# A minibinder for a Sphingobacterium ankyrin repeat protein

The site on this ankyrin repeat domain-containing protein from Sphingobacterium poses a mixed chemical problem. Nonpolar helix surfaces lie beside charged side chains and a polar loop, so a binder has to cover the former without stranding the latter away from water. The starting binder has 72 residues and three helices. All structures and binding effects described here are computed, and none is measured.

Target sequence: MELVDVFNRYHGTALIPACERGHLEVVHVLANTEGFPIDHVNRLGWTALMEAVILGDGSQKYSNIVRTLIDAGCNIHIADHEKITPIQHARNKGYSAIVQLLEQTATW

Starting binder: MNKKLKKVYDFAKEILIEDLGYTEEEAEALIDYFIKRFAEELGDEGEDEESKEKKMQLALVALLSKIADALD

Each design mutates the incumbent, the best binder so far, and is compared with it. Mutations always refer to the binder.

## Helices 1 and 2

Design 1. With K7→P and F34→L included, the binder is predicted to outbind the starting sequence. Proline in helix 1 lies against target E25, as lysine did, and neither residue at position 34 in helix 2 has a steady target contact. Binder S65 gains packing on target Y10, while contacts with target M1, L3 and V26 disappear. These changes do not explain the gain, and neither mutation can be credited alone. Both enter the incumbent.

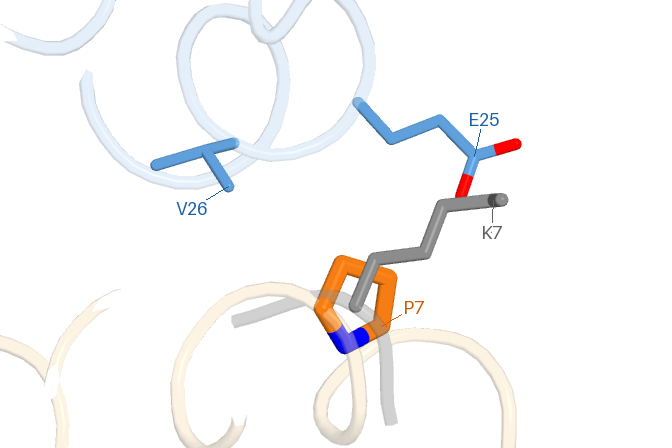
K7→P near target E25 and V26, with the old side chain gray, the new one orange and target residues blue. Each close-up shows one of several predicted models, with close polar atoms joined by dashes; some don't hold up in repeat predictions, and the text doesn't count them.

Design 2. The P7→V, R37→W mutant has greatly diminished predicted binding. Proline touched target E25 and R37 had no steady partner, but the new complex is too uncertain for contacts to be read. The bulky tryptophan may disturb the fit of helix 2, although valine could also be responsible. The incumbent stays.

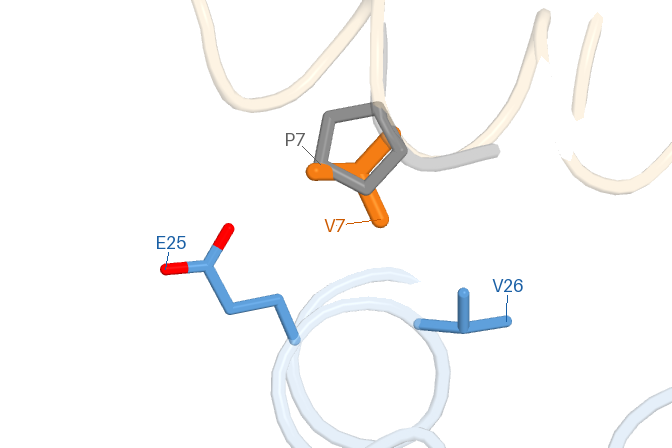
P7→V near target E25 and V26.

## The target's loop and N terminus

Design 3. S65→D, placed in the incumbent, shifts predicted binding favorably. Serine in helix 3 packed on target Y10. Aspartate hydrogen-bonds to the backbone of target H11, G12, T13 and A14, and packs against G12, A14 and F36. Here a target loop turns into a helix, an arrangement that typically leaves backbone NH groups in need of an acceptor. The carboxylate probably caps them, outweighing some packing lost elsewhere. D65 is carried forward.

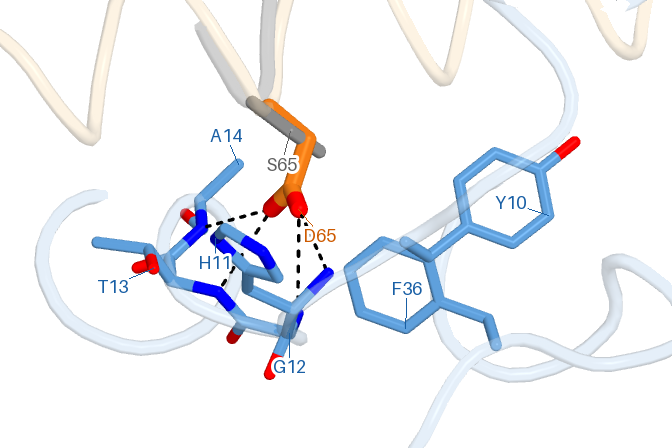
S65→D beside target Y10 through A14 and F36.

Design 4. The variant E41→A is computed to be neutral for binding. Glutamate in helix 2 packed on target E2 and L3 and hydrogen-bonded to the backbone of L3 and V4, whereas alanine only grazes V4. The glutamate also sat near the like charge of E2, so relief of repulsion may offset the lost bonds. The incumbent keeps E41.

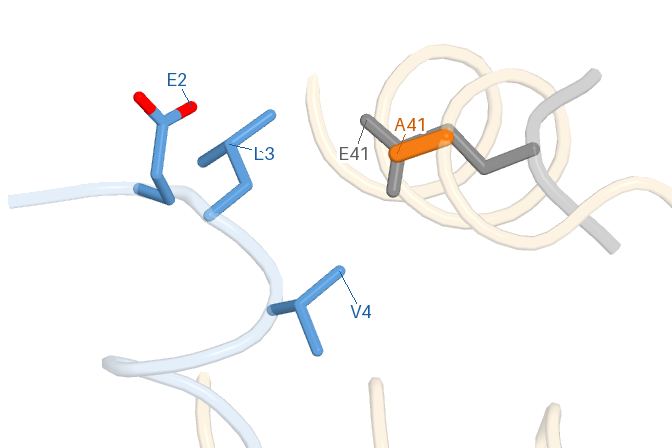
E41→A beside target E2, L3 and V4.

## Helices 1 and 3 around target E25 and R21

Design 5. Here P7→Y and L71→I are examined, and predicted binding is enhanced. Tyrosine takes over the contact with target E25, while position 71 in helix 3 only brushes target R21 before and after. Binder K4 gains packing on target V29, and contacts with target V4 and T33 drop out. Tyrosine offers more surface than proline and restores a helical backbone NH, which may help, but its effect is not isolated. Both mutations join the incumbent.

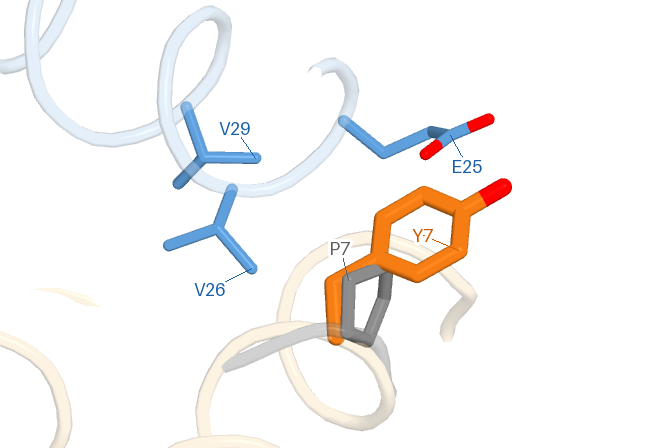
P7→Y near target E25, V26 and V29.

Design 6. The outcome of D19→G with A68→M is a large predicted loss of binding. Glycine removes the salt bridge from helix 1 to target R21, and although binder E18 picks up that arginine, binder F11 no longer packs on it. In helix 3, alanine rested on target T13 and A14, while methionine reaches A14 and P17. Glycine's flexibility, the lost charge or crowding by methionine could each contribute. Neither mutation is kept.

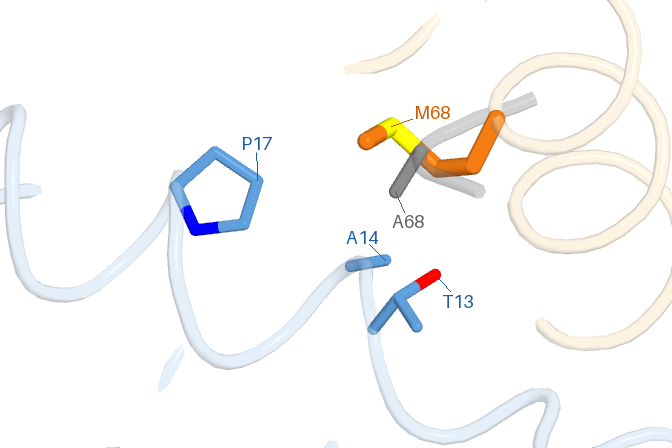
A68→M near target T13, A14 and P17.

Design 7. With Y7→F, the binder is expected to track the incumbent closely. Phenylalanine packs on target E25 as tyrosine did, and binder F38 regains target V4. The hydroxyl therefore seems dispensable. The incumbent retains Y7.

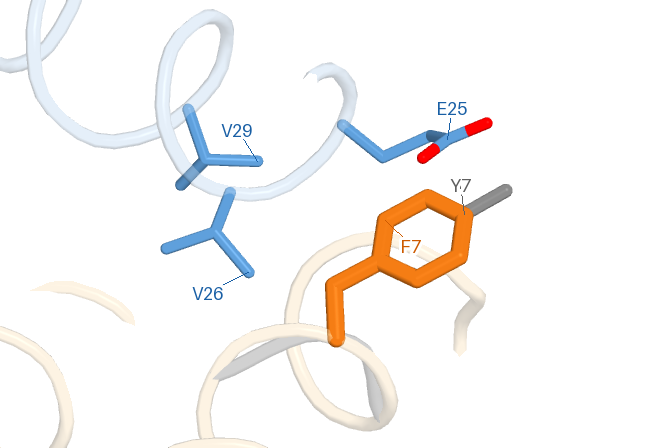
Y7→F near target E25, V26 and V29.

## Helices 2 and 3 and the binder's tail

Design 8. The K66→D mutant shows diminished predicted binding. Lysine in helix 3 packed on target F7, and aspartate has no steady contact. Lysine's long hydrocarbon stem can cover an aromatic ring, which a short carboxylate does poorly, and this may explain the loss. Helix 2 also gives up contacts with target L3 and V4. K66 stays.

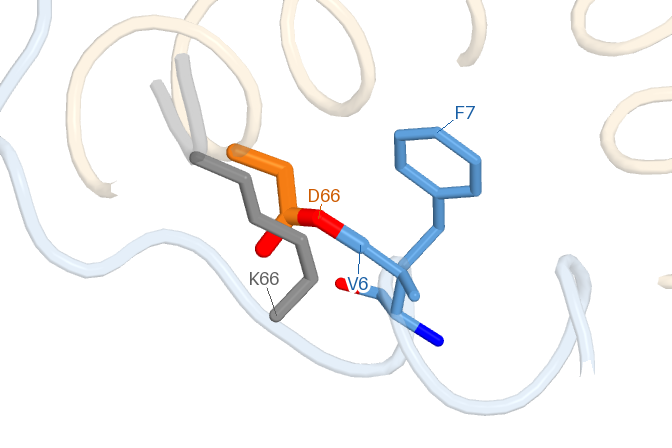
K66→D near target V6 and F7.

Design 9. A62→I and D72→Q, placed together in the incumbent, shift predicted binding unfavorably. Alanine in helix 3 packed on target F7 and Y10, while isoleucine meets V6 and F7. The terminal glutamine trades packing on target T13 for G12 and I16, and hydrogen-bonds to the backbone of G12 and T13. Binder D65 even gains a salt bridge with target R9. However, binder R37, F38 and E41 all stop packing on target L3, so the larger side chain at 62 may be levering helix 2 away. Both mutations are dropped.

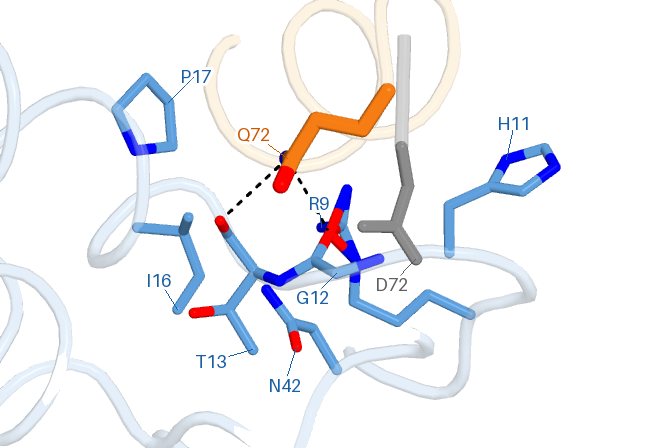
D72→Q near target G12, T13 and I16.

Design 10. For E41→D, the computed verdict is neutral. Glutamate packed on target E2, L3 and V4 and bonded to their stretch of backbone, while the shorter aspartate hardly reaches L3 and V4. Together with the alanine result, this suggests that the contacts at 41 bring little net benefit. The incumbent is unchanged.

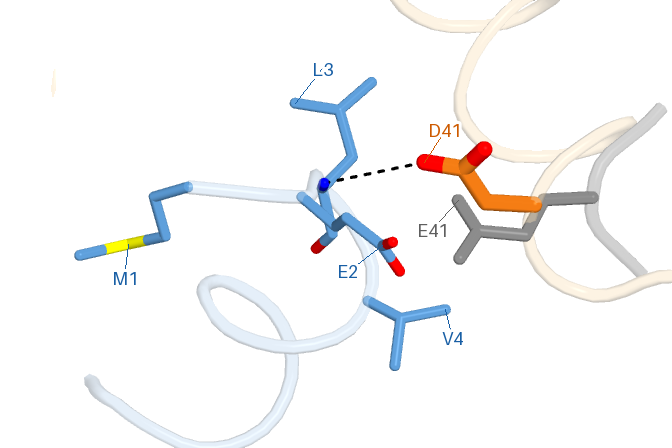
E41→D beside target M1 through V4.

Design 11. Here L64→W and A68→V are examined, and predicted binding is sharply diminished. In helix 3, leucine packed on target A14 and L30, and alanine on T13 and A14. No reliable placement emerges for the mutant. Both side chains grow on either side of D65, so crowding is plausible. Position 68 has now been enlarged in two poor designs, though never alone. Neither mutation is kept.

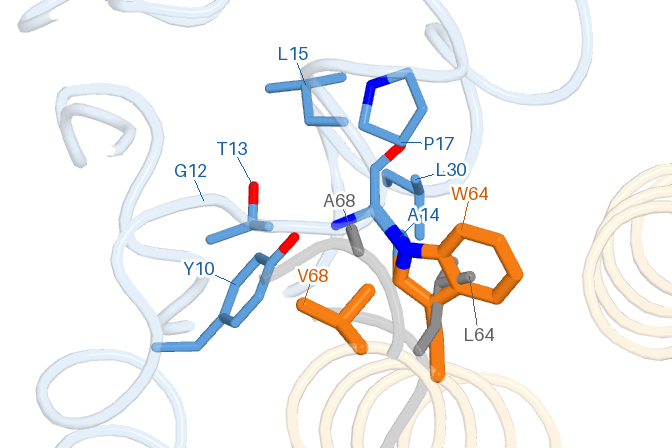
L64→W and A68→V near target T13, A14, P17 and L30.

Design 12. The outcome of F38→Y with A62→I is a large loss of predicted binding. Phenylalanine in helix 2 packed on target L3 and F7, but tyrosine has no steady contact. Isoleucine again exchanges target Y10 for V6. The binder shifts on the target, and R37 and E41 let go of L3. A hydroxyl may be costly on this nonpolar patch, but isoleucine also appeared in an earlier loss, so the cause remains unresolved. The incumbent stands.

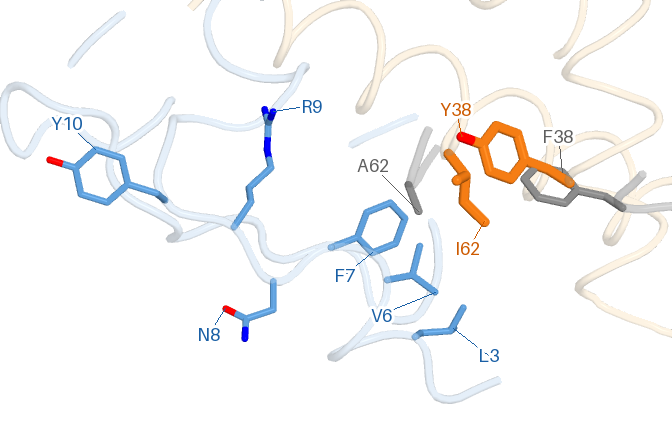
A62→I and F38→Y near target L3, V6, F7 and Y10.

## Polar contacts across the interface

Design 13. With E14→P, the binder is predicted to fall far short of the incumbent. Glutamate formed a salt bridge with target R21 and both packed on and hydrogen-bonded to H23. The mutant has no dependable bound arrangement. Proline removes the carboxylate and may also kink the middle of helix 1, and these effects cannot be separated. E14 stays.

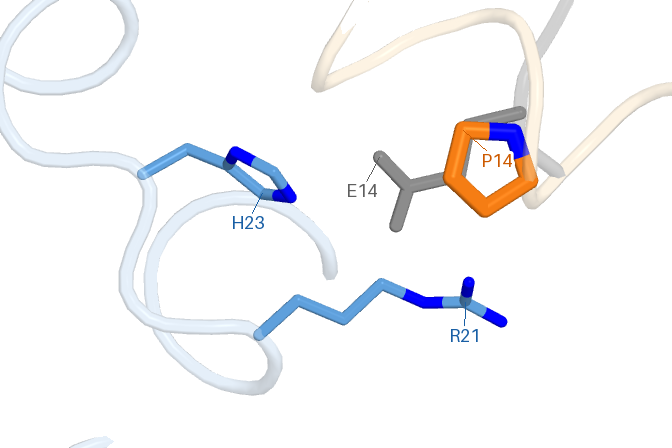
E14→P near target R21 and H23.

Design 14. In the D72→E mutant, predicted binding is preserved. The longer terminal side chain keeps its packing on target T13 and adds N42, while the residue gains hydrogen bonds with target H40 and R43. Exposed bonds from a mobile chain end may gain little over bonds to water. The incumbent keeps D72.

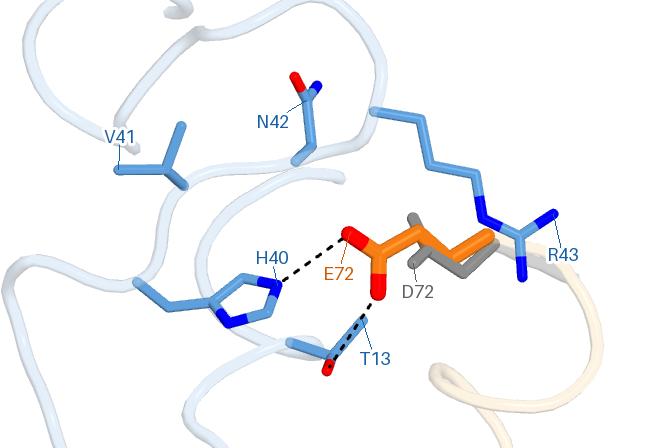
D72→E near target T13, H40, N42 and R43.

Design 15. Y7→H and L58→M, placed in the incumbent, leave predicted binding about where it was. Histidine maintains the packing on target E25. In helix 3, the backbone hydrogen bond from position 58 to target Y10 disappears, and methionine only skims N8 and Y10. Binder Q57 gains contacts with target V29 and T33, which may compensate. Neither mutation is carried forward.

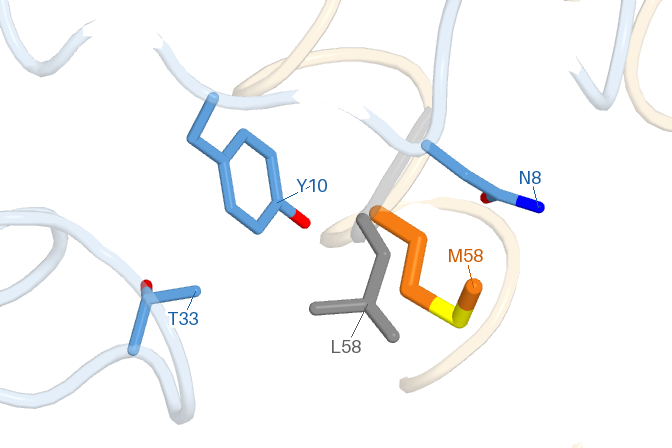
L58→M near target N8, Y10 and T33.

Design 16. The variant E18→A with E45→D is predicted to be neutral. Glutamate 18 in helix 1 only grazed target R21, and alanine has no steady contact. Position 45, in a loop, has none in either form. Binder E14 and D19 already pair with R21, probably making another acid redundant. The incumbent is unchanged.

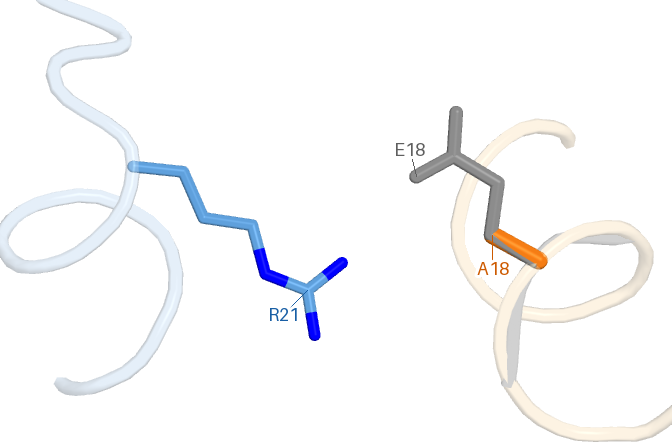
E18→A near target R21.

Design 17. Here D65→N is examined, and predicted binding is greatly diminished. Aspartate bonded to the target backbone from H11 through A14, but asparagine holds only A14 and loses the packing on G12, A14 and F36. Binder L58 and V61 also lose target Y10. The two side chains are nearly the same size, but the amide is uncharged and replaces an acceptor oxygen with a donor, probably a poor match for clustered NH groups. D65 stays.

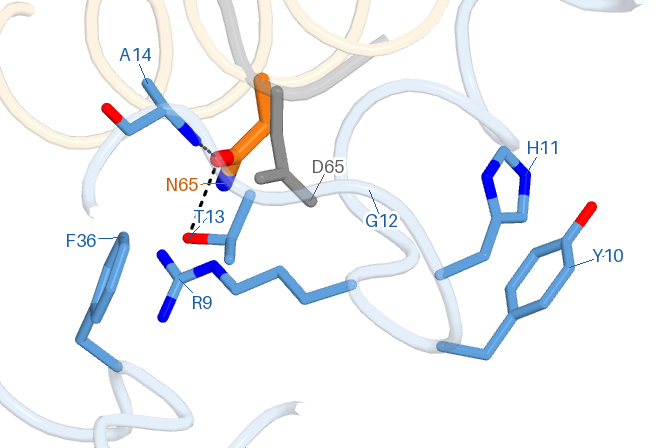
D65→N beside target H11 through A14 and F36.

## What the target wants

The best binder is design 5, which carries K7→Y, F34→L, S65→D and L71→I. It is predicted to bind far better than the start, with a confidently modelled interface.

Final binder: MNKKLKYVYDFAKEILIEDLGYTEEEAEALIDYLIKRFAEELGDEGEDEESKEKKMQLALVALLDKIADAID

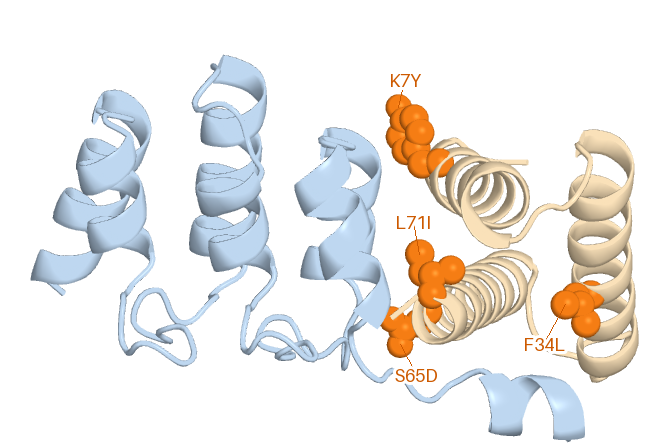
The final complex, with the target pale blue, the binder pale orange and side chains that differ from the start shown as orange spheres.

The predictions most clearly favor aspartate at binder position 65, facing the target backbone from H11 to A14. Both serine and asparagine do worse. Around it, they favor keeping helix 3 closely fitted, with binder V61 and L64 on target L30, alanines at 62 and 68, and the long K66 side chain over target F7. Binder F38 covers target L3 and F7. On helix 1, binder F11 covers the patch around target P17 and V26, and the acids E14 and D19 engage target R21. Position 7 accepts several ring-bearing side chains against target E25.

Binder positions 18, 41, 45 and 72 tolerate the neutral changes described, so extra polar contacts there are a low priority. The predictions argue against proline at 14 and aspartate at 66. With less certainty, because the mutations came in pairs, they also disfavor glycine at 19, tryptophan at 37, tyrosine at 38 and added bulk at 62, 64 or 68.